# Tuning a minibinder against cold shock protein CspA

Our target is cold shock protein CspA.

Its sequence: MNNGTVKWFHADKGFGFIERDNGNDVFVHYSVIAGEGYKSLEEGQNVDFDIVEGQRGEQATNVVVM

Our starting minibinder: NELLEAIKGQDPKVIVRIQRKKRGVRLTIGIVFKDNRTEVFIIDVSPSEAGRIVETLARYAIATEVMRDSDGNPVIIFYIRKENLQ

Predicted starting complex, target first:
């Protein structure tokens, strides 16, 4: 399980970026945020997540606000 | 190229965040398809290559939106229709 801080999230567009202490920022889409219905994040929230390898980068999945 | 192949799909939305670095530019590219499947590219390129990538996406896009993240980095959304891809 990885930890990071929400750098920025655009609620209307449903995407954003999570900043990590060690590593690149991770792209996050609302569909991978844990819970029911349409999900969003807020700048500064602490989150736990899993990483999935994309084409040339890491993306977050199973994002949980802590 | 890998980015052009990755955006082939059902009407992708391509999100590009541009971060200035000491040496060049970091592009964080999120590709979101109509069914919410996503792909990601994180690449470090020269400013001129970053410009070429943005120009290429703009040529395929039927619409664009520009905004900024909390640090002021540009974030561009390219709305791409599949009939504009080869």
């Amino acid at each position: 399980m990885n930890n990071g801080t929400v750098k920025w999230f655009h609620a209307d567009k449903g995407f954003g970026f999570i900043e990590r202490d060690n590593g690149n920022d991770v792209f996050v889409h609302y569909s991978v945020i844990a819970g029911e219905g349409y999900k969003s994040l807020e700048e500064g929230q602490n989150v736990d997540f899993d990483i999935v390898e994309g084409q040339r980068g890491e993306q977050a999945t199973n994002v949980v606000v802590m | 190229n890998e980015l052009l192949e990755a955006i082939k799909g059902q009407d992708p939305k391509v999100i590009v965040r541009i971060q200035r670095k000491k040496r060049g530019v970091r592009l964080t590219i999120g590709i979101v398809f109509k069914d919410n499947r996503t792909e990601v590219f994180i690449i470090d390129v020269s400013p001129s290559e970053a410009g070429r990538i943005v120009e290429t996406l703009a040529r395929y896009a039927i619409a664009t939106e520009v905004m900024r993240d909390s640090d002021g980095n540009p974030v561009i959304i390219f709305y791409i229709r599949k009939e504009n891809l080869q």

Every structure and binding effect here is computed rather than measured, and any of them could be mistaken.

## 1. Arg17Trp, Arg26Asn, Glu39Lys and Ile42Tyr

We begin with four mutations in the binder. Arg17 lies against the target's Phe17 and forms a salt bridge with its Asp25. Arg26 hydrogen-bonds to target Asn24, Glu39 touches target Gln55, and Ile42 meets target Asn24, Arg56 and Gly57.

In silico, this mutant badly underperforms the baseline, meaning our best design so far, so we set it aside. It has no reliable bound structure, which leaves us unable to trace the cause.

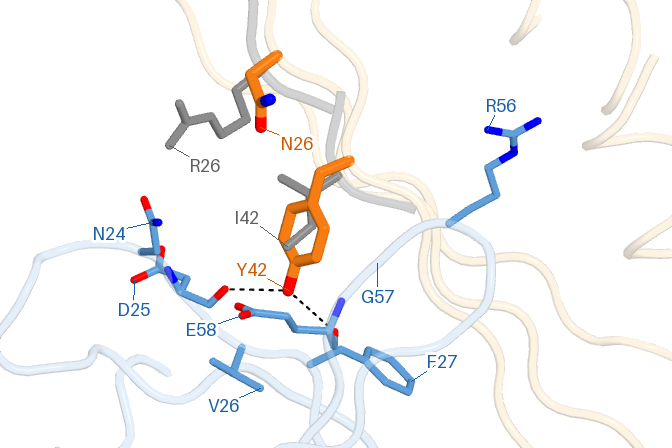
Binder mutations Ile42Tyr and Arg26Asn near target Asn24, Arg56 and Gly57, with old side chains gray, new ones orange and target residues blue. Throughout, dashed lines are the polar contacts of just the one model drawn; some don't hold up in repeat predictions, and the text doesn't count them.

## 2. Thr38Val

Now a single mutation, on the binder's third strand. Thr38 rests against target His29 and hydrogen-bonds to target Gln59 through both backbone and side chain.

Valine is predicted to stabilize the complex, and this becomes our baseline. It keeps the backbone bond and nestles among the target's Phe27, His29 and Gln59, while binder Val40 gains a backbone bond to target Gly57. We have essentially swapped a hydroxyl for a methyl, so this partly aromatic patch seems to value nonpolar contact above the side-chain hydrogen bond.

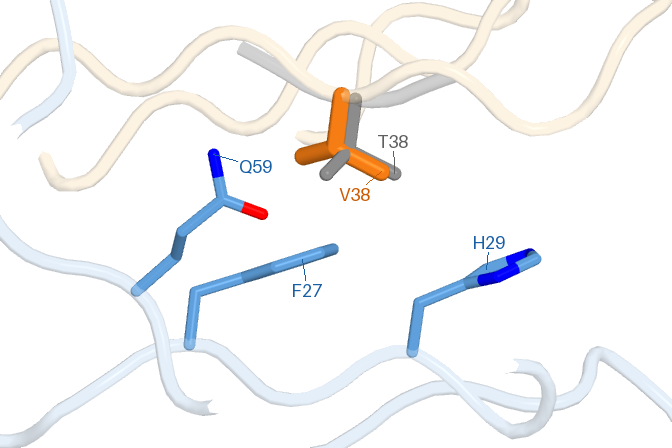
Binder mutation Thr38Val with target Phe27, His29 and Gln59.

## 3. Arg17Tyr and Ile77Leu

Binder Arg17 has mixed company: it pairs with the target's Asp25 but sits near its positively charged Lys7. Ile77, on the fifth strand, touches target Lys13 and Phe15.

Together the mutations are predicted to be harmless, with no real gain, and the baseline stands. Tyrosine hydrogen-bonds to target Lys7 and Asp25 and lies against target Trp8 and Phe17. But the salt bridge to Asp25 goes, and leucine loses touch with Phe15, so gains and losses may cancel.

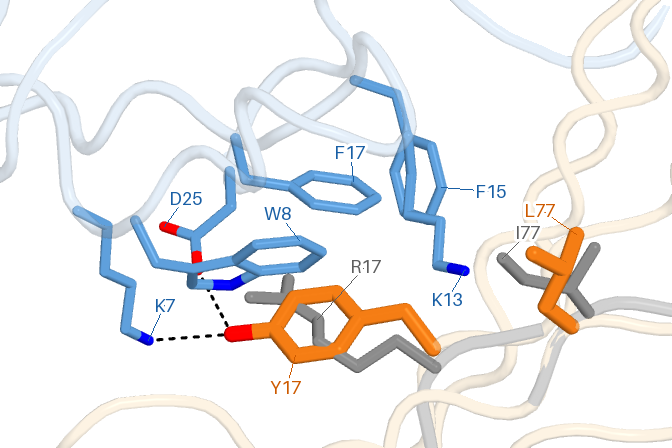
Binder mutations Arg17Tyr and Ile77Leu with target Lys7, Trp8, Lys13, Phe15, Phe17 and Asp25.

## 4. Asp69Ala

On the binder's fourth strand, Asp69 leans against target Trp8. What happens if we trim it to alanine?

The mutation is predicted to be harmful, so aspartate stays. Alanine still reaches Trp8, and binder Arg17 loses some contact with target Asp25. That explains little, though a negative charge may be useful so near target Lys7.

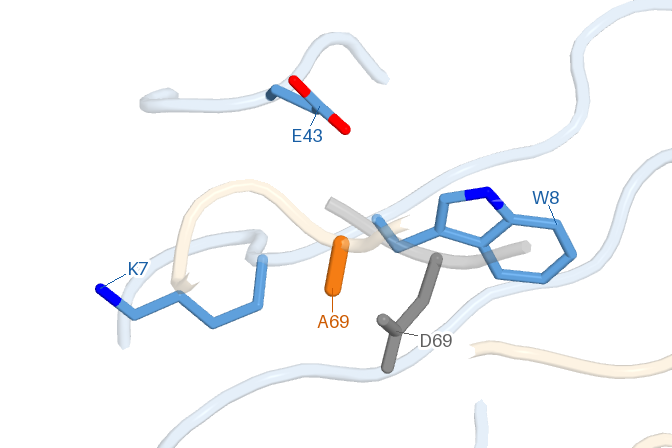
Binder mutation Asp69Ala with target Lys7, Trp8 and Glu43.

## 5. Arg17Val, Glu39Asn and Val40Asn

We know Arg17 from its contacts with target Phe17 and Asp25. Binder Glu39 only grazes the target, whereas Val40 sits against target Phe27 and Gln59 and pairs its backbone with target Arg56 and Gly57.

This mutant is predicted to destabilize the complex severely, and we drop it. No dependable binding mode emerges. A polar amide may be unwelcome beside Phe27, but shortening residue 17 could matter just as much.

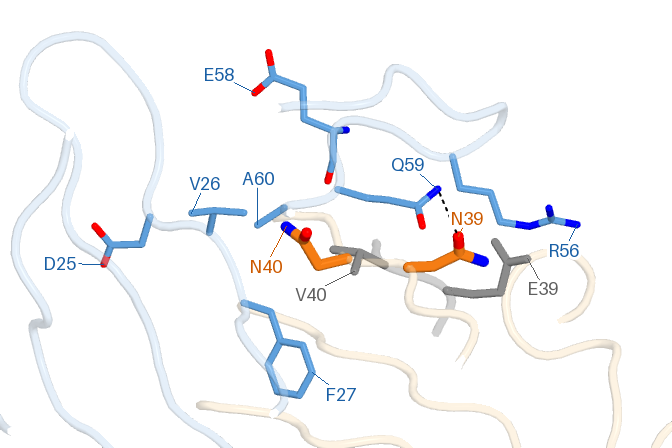
Binder mutations Val40Asn and Glu39Asn with target Phe27, Arg56 and Gln59.

## 6. Val40His, Ile42Lys, Asp71Val and Tyr79Asp

Binder Val40 and Ile42 run alongside the target's loop at Arg56 and Gly57. Elsewhere, Asp71 forms a salt bridge with target Lys7, and Tyr79 brushes target Lys13.

The combination underperforms by a wide margin in silico and is discarded. The binder cannot be placed with confidence, so we can only suspect the cost of making a nonpolar strand face polar while also removing a salt bridge.

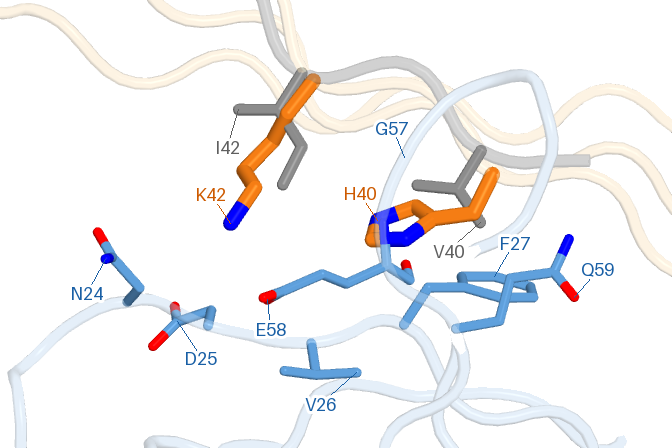
Binder mutations Val40His and Ile42Lys with target Asn24, Phe27, Gly57 and Gln59.

## 7. Val32Met, Val40His, Arg68Met and Tyr79Glu

Here binder Val32 touches target His29, and Val40 lies between target Phe27 and the Arg56 loop. Arg68 makes a backbone hydrogen bond to target Trp8, while Tyr79 hardly reaches target Lys13.

These mutations are predicted to be very harmful, and none is kept. Glu79 gains a salt bridge to Lys13, and Met32 reaches target Phe15. However, His40 bonds to the backbone of target Glu58 in place of the old pairing, and binder Val38 loses its packing against target Gln59. Histidine may be too bulky and polar here, though it never changes alone.

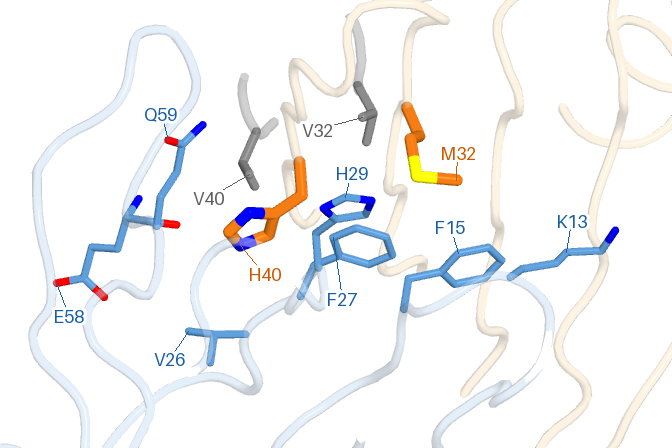
Binder mutations Val40His and Val32Met with target Phe15, Phe27, His29, Glu58 and Gln59.

## 8. Ser70Asn

Let's move to a binder loop, where Ser70 hydrogen-bonds to the backbone of target Lys7.

Asparagine performs on a par with the baseline in silico, so we stay with serine. The new residue keeps that bond, touches target Trp8 and hydrogen-bonds to target Glu43. Meanwhile binder Val40 loses its backbone pairing with the target, which perhaps offsets those additions.

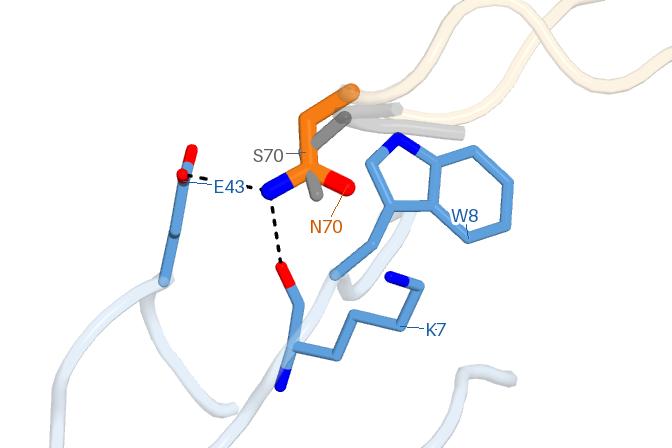
Binder mutation Ser70Asn with target Lys7, Trp8 and Glu43.

## 9. Gly30Ala and Ile42Val

Gly30, on the binder's second strand, scarcely meets target Phe27. Ile42 contacts target Asn24 and Gly57 and shares a backbone bond with target Arg56.

This pair outperforms the baseline in silico and replaces it. Alanine's methyl now rests on Phe27, and Val42 keeps the Arg56 bond and Gly57 contact, although binder Val40 loses its backbone pairing. Filling a small gap over an aromatic ring is a plausible benefit, and alanine also restrains a strand more than glycine does. Still, we cannot divide the credit.

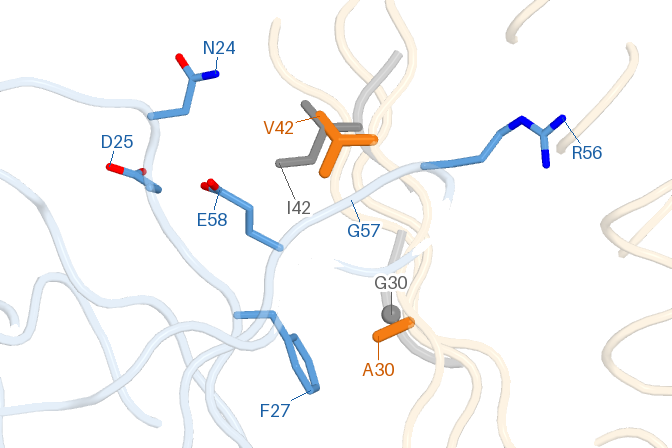
Binder mutations Ile42Val and Gly30Ala with target Asn24, Phe27, Arg56 and Gly57.

## 10. Glu2Arg

Next comes a charge reversal in the binder's first helix, where Glu2 forms a salt bridge with target Arg56.

The swap is predicted to be harmless, though we do not carry it forward. Arg2 makes no lasting contact with the target. The bridge apparently contributes little, as is common for charge pairs exposed to water.

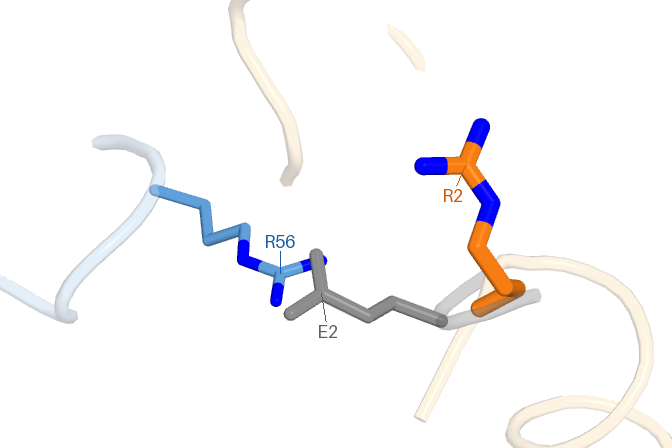
Binder mutation Glu2Arg with target Arg56.

## 11. Val75Phe

Binder Val75, on the fifth strand, sits against the target's Trp8 and Phe15. How does another aromatic ring fare there?

It is predicted to destabilize the complex, and valine remains. Phenylalanine touches the same partners, but binder Met67 and Ser70 lose their packing against Trp8. The larger ring probably crowds its neighbors.

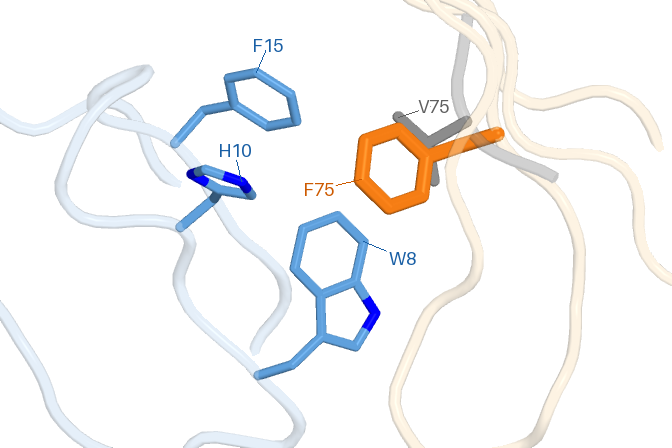
Binder mutation Val75Phe with target Trp8, His10 and Phe15.

## 12. Arg17Tyr, Leu27Ala and Ser70Pro

Binder Arg17 still touches target Phe17 and pairs with target Asp25, close to the like charge of target Lys7. Leu27 has no regular target contact, and Ser70 meets target Trp8 and the Lys7 backbone.

The trio is predicted to be helpful and gives us a new baseline. Tyr17 hydrogen-bonds to Lys7 and Trp8 and lies against Trp8 and Phe17, while Pro70 stays against Trp8. Binder Gln19 now bonds to Asp25, and Asp69 takes over the Lys7 salt bridge from Asp71. Relieving charge repulsion may help, but tyrosine brought no net gain in mutant 3, so its context or its companions probably matter.

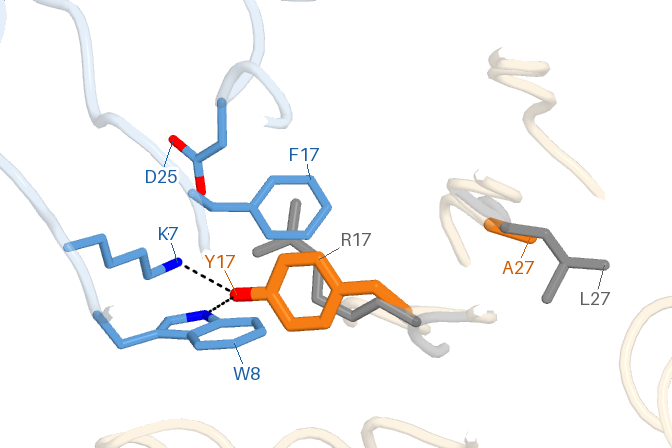
Binder mutations Arg17Tyr and Leu27Ala with target Lys7, Trp8, Phe17 and Asp25.

## 13. Leu4Met, Thr28Asn, Asp71Glu and Ile77Leu

Binder Leu4 has no consistent partner on the target. Thr28 touches target Phe17, Asp71 now just skims target Lys7, and Ile77 lies against target Lys13 and Phe15.

In silico the mutant outperforms the baseline, and we adopt all four mutations. Each new residue has much the same contacts as the old, with leucine this time retaining Phe15. Binder Val40 regains its packing against target Gly57 as some outlying contacts fade. Nothing here clearly explains the gain.

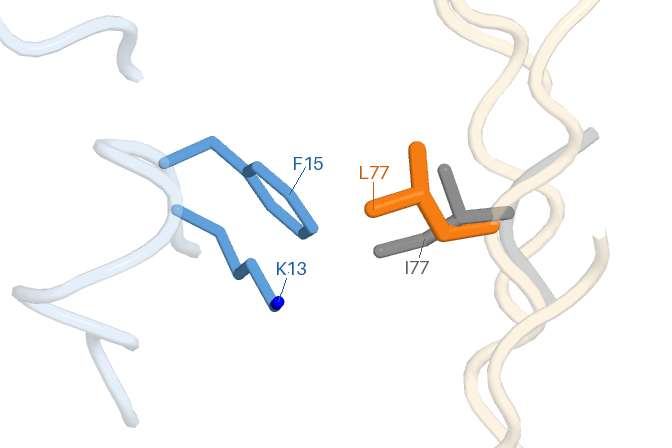
Binder mutation Ile77Leu with target Lys13 and Phe15.

## 14. Glu2Asn, Tyr17Arg, Asn28Thr and Val32Ile

Two of these mutations restore starting residues. In the baseline, Tyr17 engages target Lys7, Trp8 and Phe17, and Asn28 also touches Phe17. Glu2 pairs with target Arg56, and Val32 meets target His29.

The set is predicted to be harmful, so we leave it behind. Arg17 recovers its bridge to target Asp25, but gives up Trp8 and again faces the positive Lys7. Asn2 lets go of Arg56, Thr28 keeps Phe17, and Ile32 adds target Phe27. Since the Arg56 bridge was dispensable in mutant 10, losing tyrosine is a likelier cause.

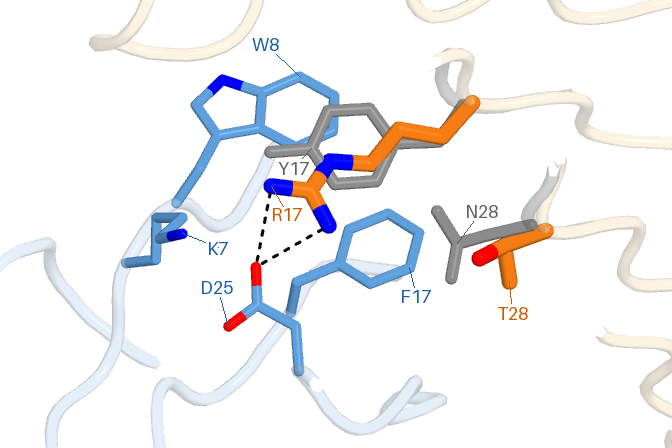
Binder mutations Tyr17Arg and Asn28Thr with target Lys7, Trp8, Phe17 and Asp25.

## 15. Tyr17Ile, Arg26Glu, Asp69Glu and Val75Met

Binder Tyr17, Asp69 and Val75 all surround target Trp8, while Arg26 hydrogen-bonds to target Asn24.

Changing them together is predicted to destabilize the complex greatly, and our baseline holds. We get no trustworthy bound structure to inspect. Reshaping so much of the surface around Trp8 may be responsible, but we cannot blame any one mutation.

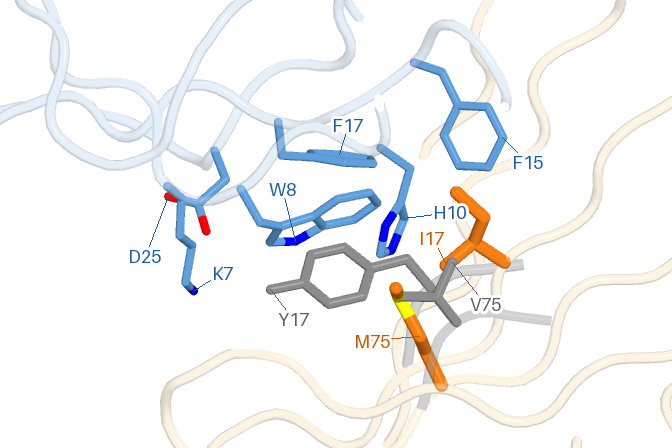
Binder mutations Tyr17Ile and Val75Met, laid onto the earlier design's pose, with target Trp8, Phe15 and Phe17.

## 16. Val38His and Phe41Gln

Back on the binder's third strand, Val38 fits among target Phe27, His29 and Gln59, and Phe41 lies against target Arg56.

This mutant underperforms in silico and goes no further. Gln41 still touches Arg56. His38 keeps its aromatic neighbors and its backbone bond but no longer packs against Gln59, and binder Val40 parts from target Gly57. A compact nonpolar residue at 38 may seat the strand better, consistent with mutant 2, although Gln41 could share the blame.

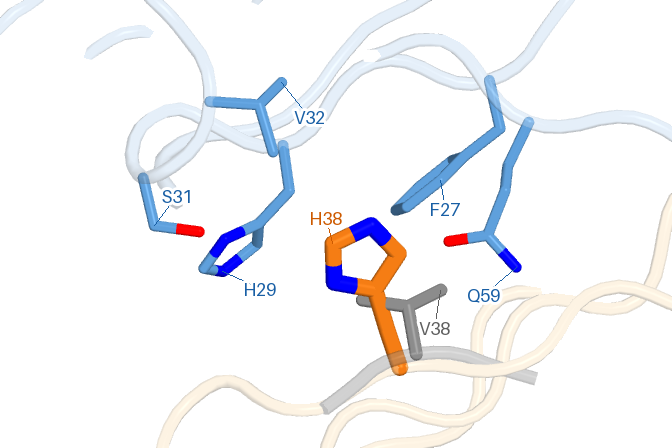
Binder mutation Val38His with target Phe27, His29 and Gln59.

## 17. Asn36Glu, Val42Met, Glu71Trp and Val75Glu

Binder Asn36 touches target His29 and Ser31, and Val42 bonds to the backbone of target Arg56. Glu71 glances off target Lys7, while Val75 covers target Trp8 and Phe15.

The mutations are predicted to be strongly harmful, and we reject them. New contacts do appear: Glu36 with target Tyr30, Met42 with target Asn24, and Trp71 with Lys7. Glu75 bonds to target His10 but abandons Phe15, and binder Tyr17 loses its hydrogen bond to Trp8. Putting a carboxylate on that aromatic surface plausibly costs more than the additions repay.

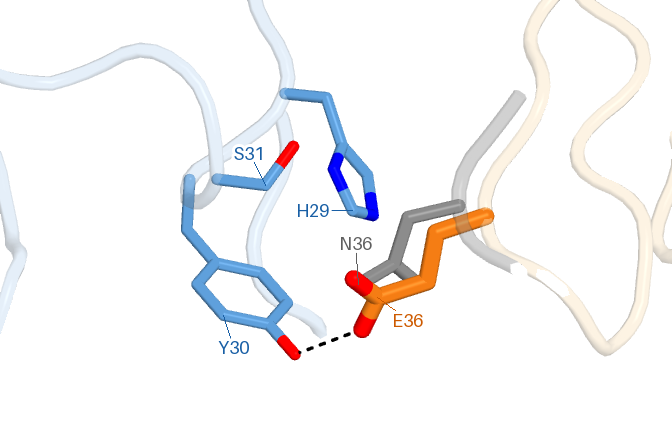
Binder mutation Asn36Glu with target His29, Tyr30 and Ser31.

## 18. Glu2Asp and Tyr17Met

Recall that binder Glu2 pairs with target Arg56, and that Tyr17 combines packing against target Trp8 and Phe17 with hydrogen bonds to target Lys7 and Trp8.

The mutant underperforms heavily in silico, leaving the baseline in place. Asp2 preserves the salt bridge. Met17 still touches the aromatic rings but lacks tyrosine's hydrogen bonds, and binder Val40 loses its backbone bond to target Gly57. This suggests, without isolating the effect, that nonpolar contact alone is insufficient at position 17.

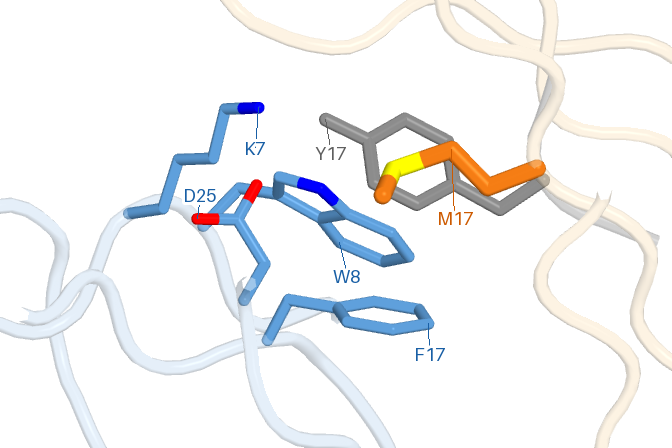
Binder mutation Tyr17Met with target Lys7, Trp8, Phe17 and Asp25.

## 19. Val32Ile and Gly51Ala

Binder Val32 rests against target His29, while Gly51, in the second helix, has no persistent contact with the target.

The pair is predicted to be harmless but no improvement, so the baseline is unchanged. Isoleucine reaches target Phe27, binder Asn36 bonds to target Tyr30, and Asp69 bridges to target Lys7. Why these additions bring no benefit is unclear.

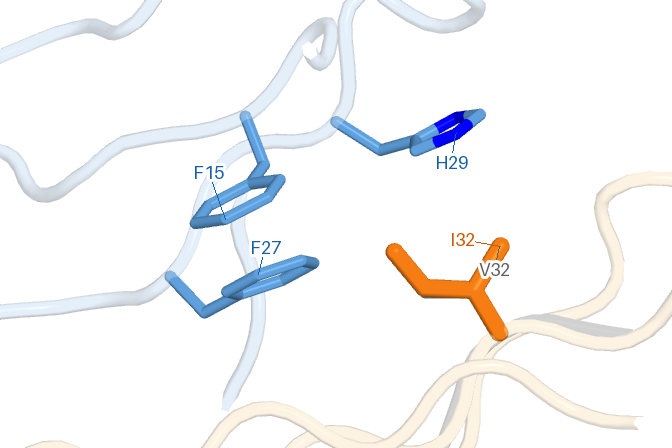
Binder mutation Val32Ile with target Phe15, Phe27 and His29.

## What CspA wants from a binder

Our best design is mutant 13, which far outperforms the starting binder in silico and has a confidently predicted interface. It carries Leu4Met, Arg17Tyr, Leu27Ala, Thr28Asn, Gly30Ala, Thr38Val, Ile42Val, Ser70Pro, Asp71Glu and Ile77Leu.

Its sequence: NELMEAIKGQDPKVIVYIQRKKRGVRANIAIVFKDNRVEVFVIDVSPSEAGRIVETLARYAIATEVMRDPEGNPVILFYIRKENLQ

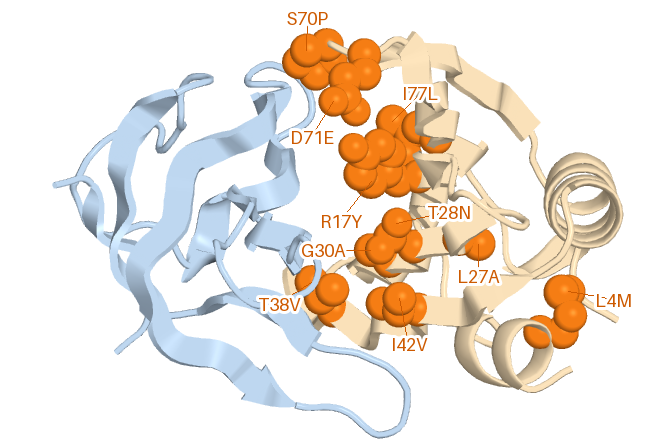
The whole final complex, with the target pale blue, the binder pale orange and side chains that differ from the start as orange spheres.

The predictions favor a sheet that covers the target's aromatic face with compact nonpolar side chains. Binder Ile15, Ala30, Val38 and Val40 surround target Phe27, Val75 and Leu77 meet target Phe15, and the third strand hydrogen-bonds through its backbone to target Arg56, Gly57 and Gln59. Single mutations give the clearest support, favoring valine over threonine at binder position 38 and over phenylalanine at 75.

Around target Lys7, Trp8 and Phe17, the predictions favor packing combined with polar groups. Binder Tyr17 supplies both, though its evidence comes from combined mutations, and aspartate is preferred to alanine at 69. By contrast, the salt bridge from binder Glu2 looks optional.

The predictions argue against extra bulk at binder position 75 and, less directly, against charge there, histidine at 38, polar residues at 40 and purely nonpolar ones at 17. They favor keeping a close fit over the target's aromatic rings above collecting more contacts around the rim.